Student: The target is the bacterial addiction module toxin RelE: MSRWRIEFDDRAAKQFRRLGVVDQKRVRSFLDDRVLQSDDPRVLGKSLSGPMAGLWRYRVGDLRIVVRIEHDVLVVYVVAIDDRSRVYR

The starting binder is a nanobody: QVQLVESGGGLVQPGGSLRLSCAASGFDVYFSHLGWFRQDPGKEREFVAALERMSDTTAYADSVKGRFTISRDNAKNTLYLQMNNPKPEDTAVYYCARSFGSRFSRSASAVDYWGQGTQVTVSS

Backbone model:
């Protein structure tokens, strides 16, 4: 059983609450059933570069979840949730 | 710093009702797996109820199903345990708890933060 925790900063929490019910369930299930079940939360994501260097992102349907992974304290800290169909064009 | 502060314990008659509160600070209750445990003197803490983060998903010990209800109020950052039709065997110290990991564990070993506890006594 993983001892990793998920935390949300205020911006990501607001972004989550604006999602529709289906997307909220997808995000919750991904974080709890995939990310927290892995021994290393990095393996499901991709490291980011440039102004976002040091952050990681996951893809869940059309959503992009941006996290900071704090290995020393075993926290995956969610910093943004974006709709990929709007941002990635 | 994470804090959990229970209140609302006391003496209650069998068949009555009592609501326990757990005020949280240092984190958002909606994004955490939260629950209640209880403990008799000299015994291990036993699972009572859980409310999973970011959902309405709950779990209950068989001994309290249909009588107790766990809920949260996001605006007050507070977790509740509504105790209806309590029985003498429900007498215990009740603890609010936050669990690490993907679900609220029924095991006390998966709790990363405990409240101080609140005594509930059901008269015989």
């Amino acid at each position: 059983m993983s001892r990793w925790r998920i935390e949300f900063d205020d911006r990501a929490a607001k972004q989550f609450r604006r999602l529709g019910v289906v997307d909220q369930k997808r995000v919750r299930s991904f974080l709890d059933d995939r990310v927290l079940q892995s021994d290393d939360p990095r393996v499901l994501g991709k490291s980011l570069s440039g102004p976002m260097a040091g952050l990681w992102r996951y893809r869940v349907g059309d959503l992009r979840i941006v996290v900071r992974i704090e290995h020393d304290v075993l926290v995956v800290y969610v910093v943004a949730i974006d709709d990929r169909s709007r941002v990635y064009r | 710093q994470v804090q959990l502060v229970e209140s609302g314990g006391g003496l209650v008659q069998p068949g009555g009702s009592l609501r326990l509160s757990c005020a949280a600070s240092g984190f958002d209750v909606y994004f955490s797996h939260l629950g209640w445990f209880r403990q008799d003197p000299g015994k291990e803490r036993e699972f009572v109820a859980a409310l999973e983060r970011m959902s309405d998903t709950t779990a209950y010990a068989d001994s309290v199903k249909g009588r107790f209800t766990i809920s949260r109020d996001n605006a007050k950052n507070t977790l509740y345990l509504q105790m209806n039709n309590p029985k003498p065997e429900d007498t215990a110290v009740y603890y609010c708890a936050r669990s690490f990991g993907s679900r609220f564990s029924r095991s006390a070993s998966a709790v990363d933060y405990w409240g101080q506890g609140t005594q509930v006594t059901v008269s015989s």

Which part of the target matters here?

Tutor: A surface where strand residues R5 to F8 and V75 meet helix residues including A13, F16, R17, R28, D32 and D33. Numbering is sequential along each chain, without an antibody scheme. All structures and binding effects here are computed, not measured. The starting nanobody has no reliable placement on the target.

Student: What is the expected affinity change for the candidate with F31W, in CDR1?

Tutor: A predicted decrease. Tryptophan enlarges the aromatic side chain, but neither version docks convincingly, so contacts cannot explain the loss.

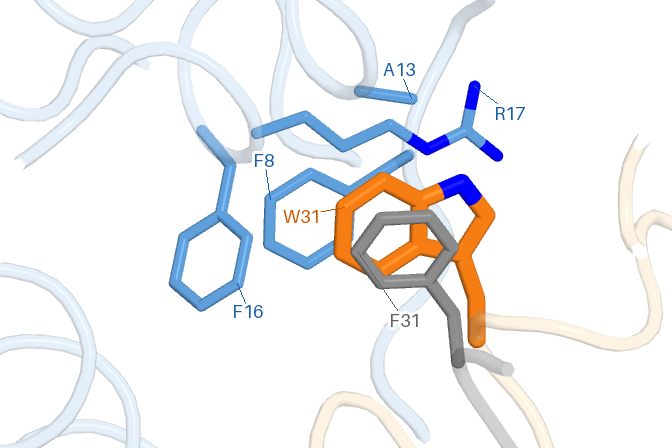
F31W near target F8, A13, F16 and R17, with the old side chain gray, the new one orange and target residues blue. Each close-up shows one of several predicted models, with close polar atoms joined by dashes; only those that persist from model to model count as bonds in the text.

Student: Might R103S, in CDR3, be expected to bind more poorly?

Tutor: No; predicted binding is similar. A long, positive side chain becomes small and polar, and the placement stays uncertain. The starting design remains the current lead.

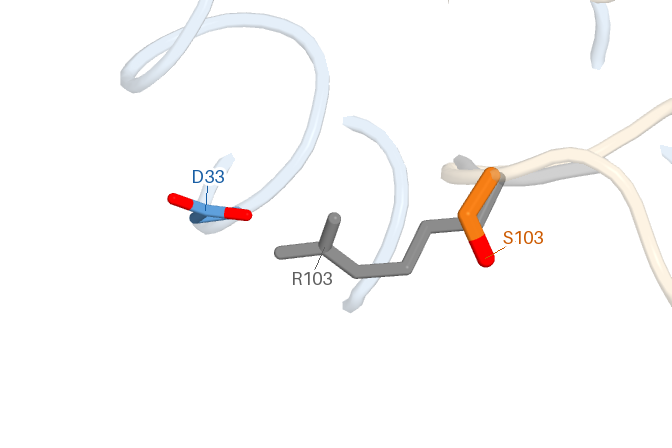
R103S near target D33.

Student: What does G101M, also in CDR3, do to the strength of the complex?

Tutor: It is predicted to weaken it. Methionine adds bulk and restricts the backbone, but there is no dependable structure to show whether either matters.

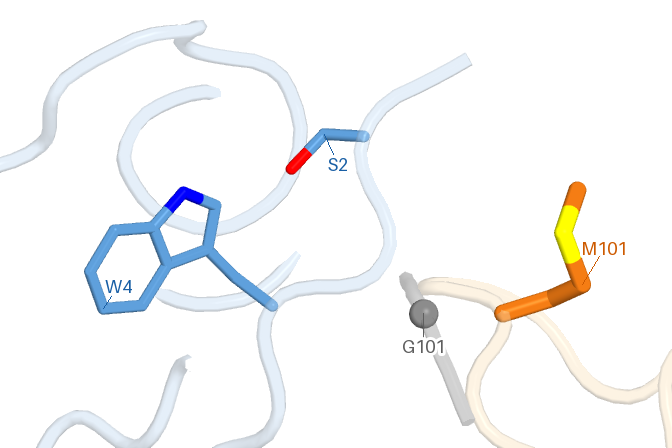
G101M near target S2 and W4.

Student: What affinity change is expected for T57D, in CDR2?

Tutor: A predicted increase, making this the current lead. The nanobody now has a defined placement, with its D57 forming a salt bridge to target R28. That charge pairing, unavailable to threonine, plausibly helps position it.

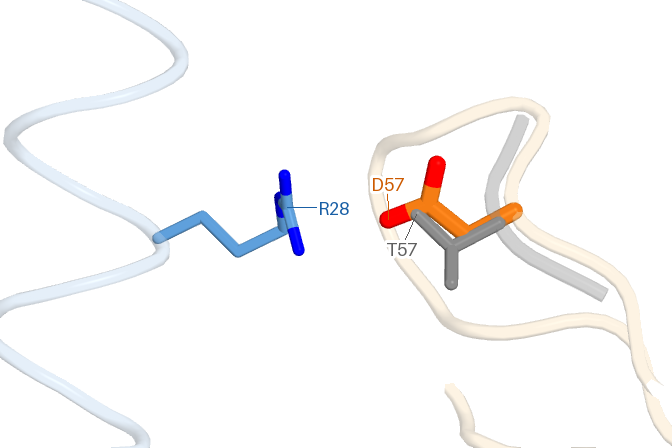
T57D near target R28.

Student: Might F100M, in CDR3, bind more poorly?

Tutor: Yes, far poorer binding is expected. Binder F100 rests against target S2, R3 and R5, and with methionine the docking becomes unreliable. The flat ring may be needed to support this arrangement.

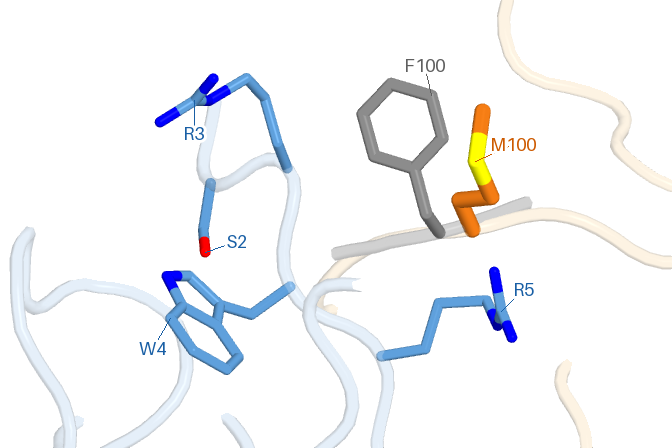
F100M near target S2, R3, W4 and R5.

Student: What do F31Y and the CDR2 edit R53L do to the complex?

Tutor: They greatly weaken it in the prediction, leaving no clear placement. Binder F31 sits against target F8, A13 and F16, while binder R53 touches target I6 and pairs with D32. A hydroxyl in a hydrophobic patch or the missing salt bridge could each be costly.

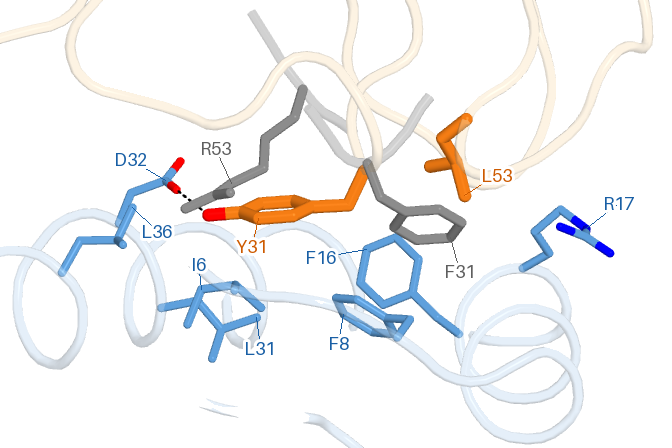
F31Y and R53L near target I6, F8, F16 and D32.

Student: What is the expected affinity change for F31M?

Tutor: None to speak of is predicted. Methionine covers the same target trio of F8, A13 and F16. Binder R53 loses its contact with target I6, and binder M54 its backbone hydrogen bond to target R28. The current lead keeps F31.

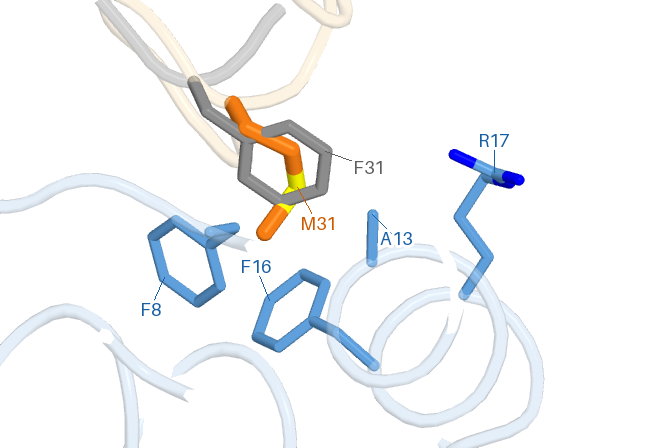
F31M near target F8, A13, F16 and R17.

Student: Might the CDR3 candidate with R98K, S99R and F100M bind more poorly?

Tutor: Yes, much poorer binding is expected, with no settled docking. Binder R98 pairs with target E7, though close to the like-charged target R5, and binder S99 makes no lasting contact. F100M already hurts alone, so the loss cannot be pinned on the new arginine.

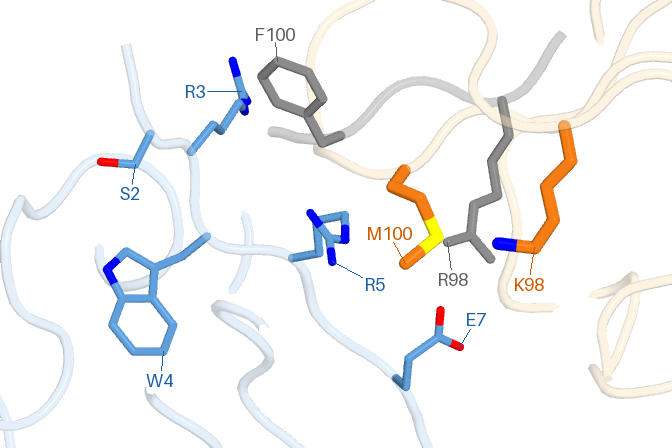
F100M and R98K near target S2, R3, W4, R5 and E7.

Student: What do R98K, F100H and R103N do to the complex?

Tutor: They sharply weaken the modelled complex, and its geometry becomes uncertain. Histidine makes the ring at binder 100 smaller and more polar, and asparagine cannot keep binder R103's salt bridge to target D33. Any of the edits may contribute.

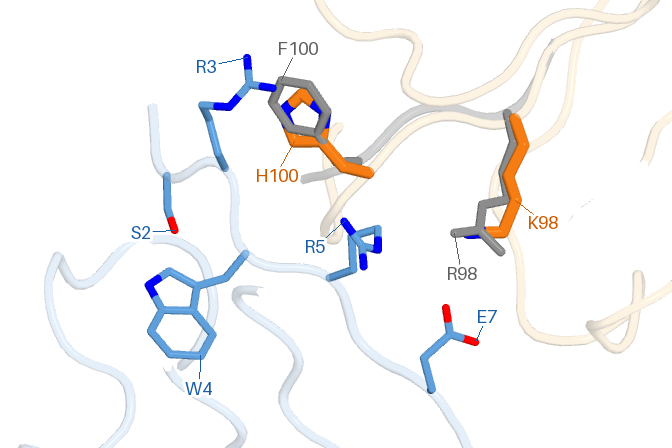
F100H and R98K laid onto the earlier design's pose, near target R3, R5 and E7.

Student: What affinity change is expected from F31M, M54T and G101Y?

Tutor: A large predicted decrease, with no trustworthy placement. In CDR2, M54 lies against target F8, F16 and R28, which threonine may be too short to span. Binder G101 shares a backbone hydrogen bond with target W4, an approach that tyrosine could obstruct.

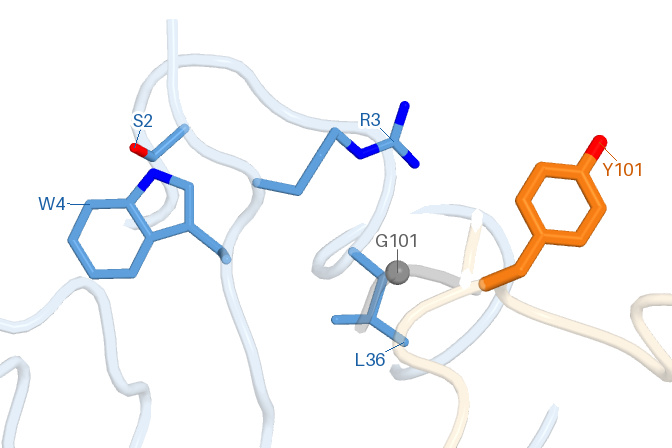
G101Y near target S2, R3, W4 and L36.

Student: Might F31M, R98K and F100M together bind more poorly?

Tutor: No; this candidate is predicted to bind far better and becomes the current lead. Where binder F100 meets target S2, R3 and R5, M100 lies against R5, I6 and V75 and makes a backbone-to-backbone hydrogen bond with I6. Binder K98 keeps the salt bridge to target E7 without crowding R5's positive charge, and binder M31 holds the hydrophobic patch.

Binder D28 also gains contact with target A13, and binder Y30 and framework N74 with target R17, while binder R53 leaves target I6. Since F31M alone is neutral and F100M alone harmful, the edits appear to depend on one another.

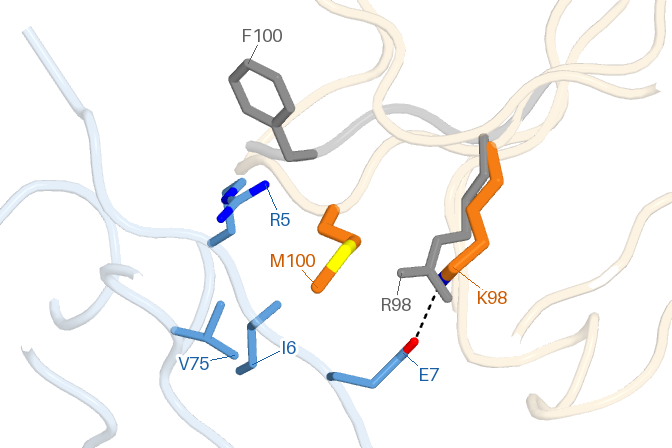
F100M and R98K near target R5, I6, E7 and V75, with the old binder laid onto the new pose.

Student: What does H33N, in CDR1, do to the strength of the complex?

Tutor: Nothing notable is predicted. Binder H33 only grazes target D32, and asparagine makes no consistent contact, so little seems at stake. The edit is not kept.

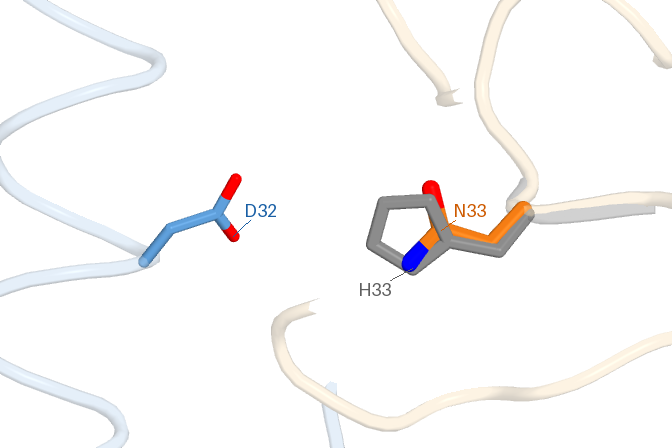
H33N near target D32.

Student: What is the expected affinity change for S55T with G101R?

Tutor: A predicted increase, and both join the current lead. In CDR2, T55 rests against target R28, which serine only brushes. Binder R101 lies along target R5, replacing glycine's faint contacts with W4, R5 and L36. Fuller packing may outweigh having two arginines close together, though neither edit is tested alone.

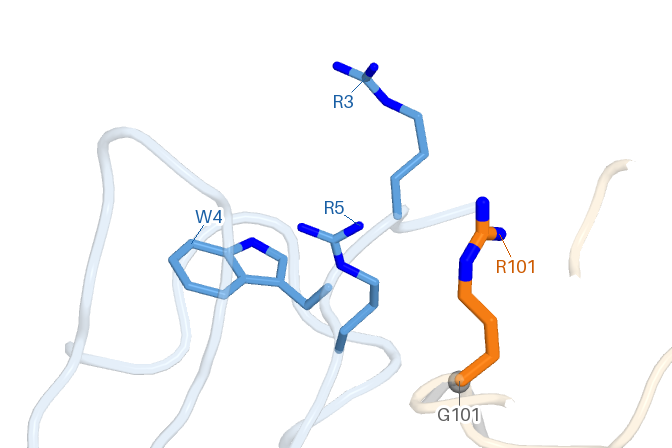
G101R near target R3, W4 and R5.

Student: Might Y30F, in CDR1, with K98R bind more poorly?

Tutor: No; similar binding is expected, and the current lead stands. Either ring at binder 30 covers target F16 and R17, so the hydroxyl looks dispensable. Either positive residue at binder 98 pairs with target E7, which binder M100 now also touches.

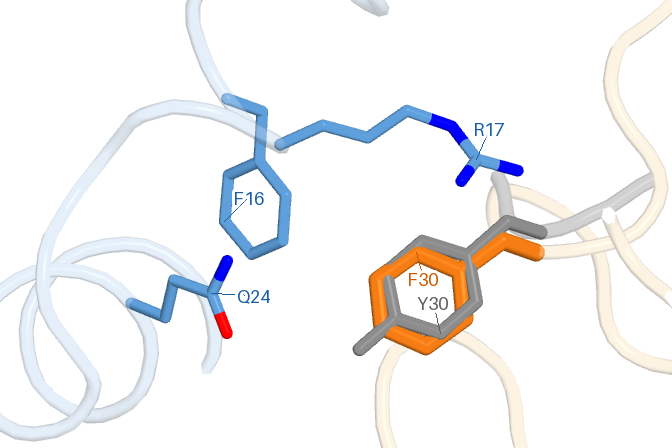
Y30F near target F16, R17 and Q24.

Student: What do M31F and M100F do to the complex?

Tutor: They greatly weaken it in the model. Binder M31 fits against target F8, A13 and F16, and binder M100 against the target strand at I6, but restoring both rings unsettles the docking. This arrangement may need methionine's flexibility at one or both positions.

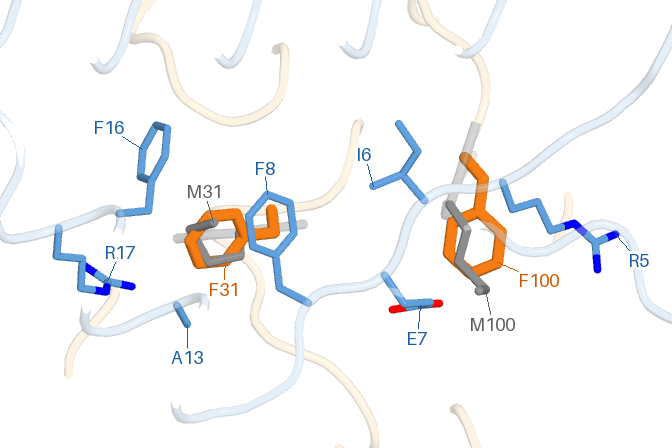
M100F and M31F near target R5, I6, F8, A13 and F16.

Student: What affinity change is expected for D28R, M31L and R101L?

Tutor: A large predicted decrease, without a credible placement. In CDR1, D28 touches target A13 and forms a salt bridge with R17, so reversing its charge could cause repulsion. The branched leucines may also fit the target's hydrophobic patch and R5 less well, but these effects cannot be separated.

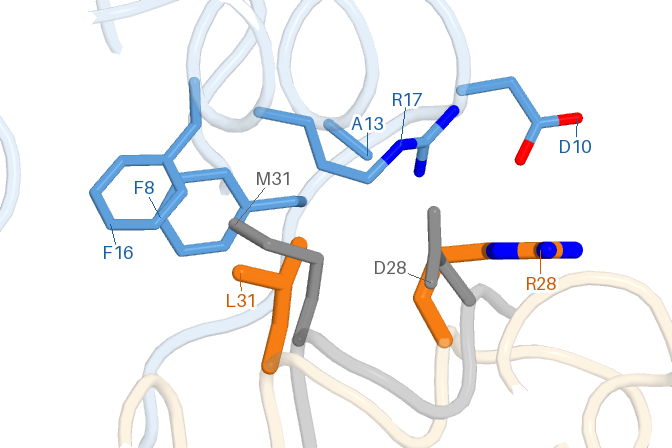
M31L and D28R near target F8, A13, F16 and R17.

Student: Might F27I, in CDR1, with S102T, in CDR3, bind more poorly?

Tutor: Yes, far poorer binding is expected, although the candidate still docks. Either residue at binder 27 merely skims target E7. Binder T102 keeps serine's contacts with target D32 and L36 but hydrogen-bonds to D32's backbone instead of Q37, and binder M100 gains contact with target E7. These modest shifts do not readily explain so large a loss.

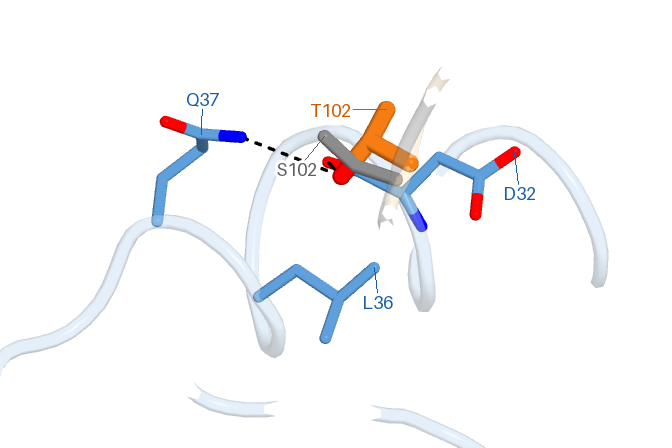
S102T near target D32, L36 and Q37.

Student: What do K98Y and R101W do to the complex?

Tutor: They are predicted to weaken it severely, leaving its geometry unresolved. Tyrosine gives up binder K98's salt bridge to target E7, and tryptophan may be too bulky where binder R101 meets target R5. Either could be responsible.

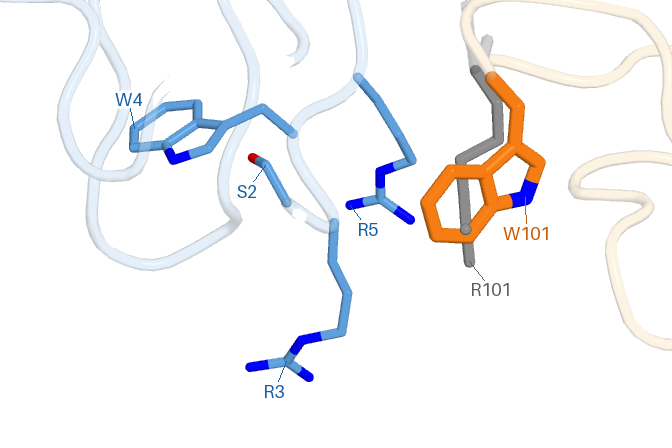
R101W laid onto the earlier design's pose, near target S2, R3, W4 and R5.

Student: Which design comes out best overall?

Tutor: The one carrying F31M, S55T, T57D, R98K, F100M and G101R, with a confidently modelled interface and far better predicted binding than the start: QVQLVESGGGLVQPGGSLRLSCAASGFDVYMSHLGWFRQDPGKEREFVAALERMTDDTAYADSVKGRFTISRDNAKNTLYLQMNNPKPEDTAVYYCAKSMRSRFSRSASAVDYWGQGTQVTVSS

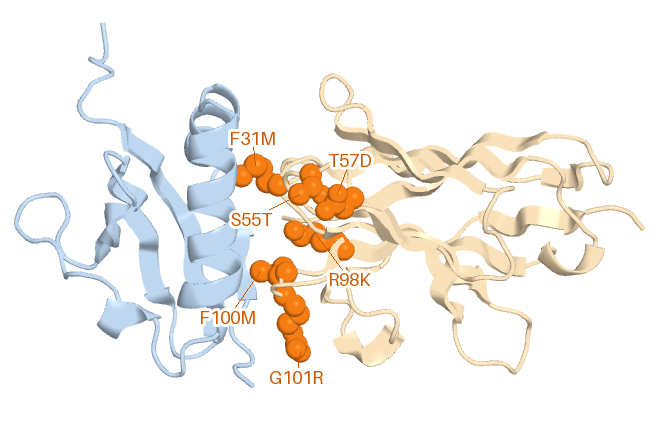
The whole final complex, with the target pale blue, the binder pale orange and side chains that differ from the start as orange spheres.

Student: So what does this target want from a binder?

Tutor: The predictions favor a hydrophobic center ringed by complementary charges. Binder M31 and M54 cover target F8 and F16, an aromatic ring at binder 30 meets target F16 and R17, and binder M100 lies along the strand at target I6. Methionine at 100 is favored only in combination, here with M31 and a positive residue at 98.

Around that center, binder D28, R53, K98, R103 and D112 pair with target R17, D32, E7, D33 and R5, respectively. Binder T55 and R101 add packing against target R28 and R5, and the binder's small S102 hydrogen-bonds to target Q37. Binder D57 helps early, although its salt bridge is not among the final contacts.

The predictions disfavor candidates that remove or reverse those surrounding charges, restore both phenylalanines at 31 and 100, or combine F27I with S102T. Most of that evidence comes from grouped edits, so each side chain is best judged together with its neighbors.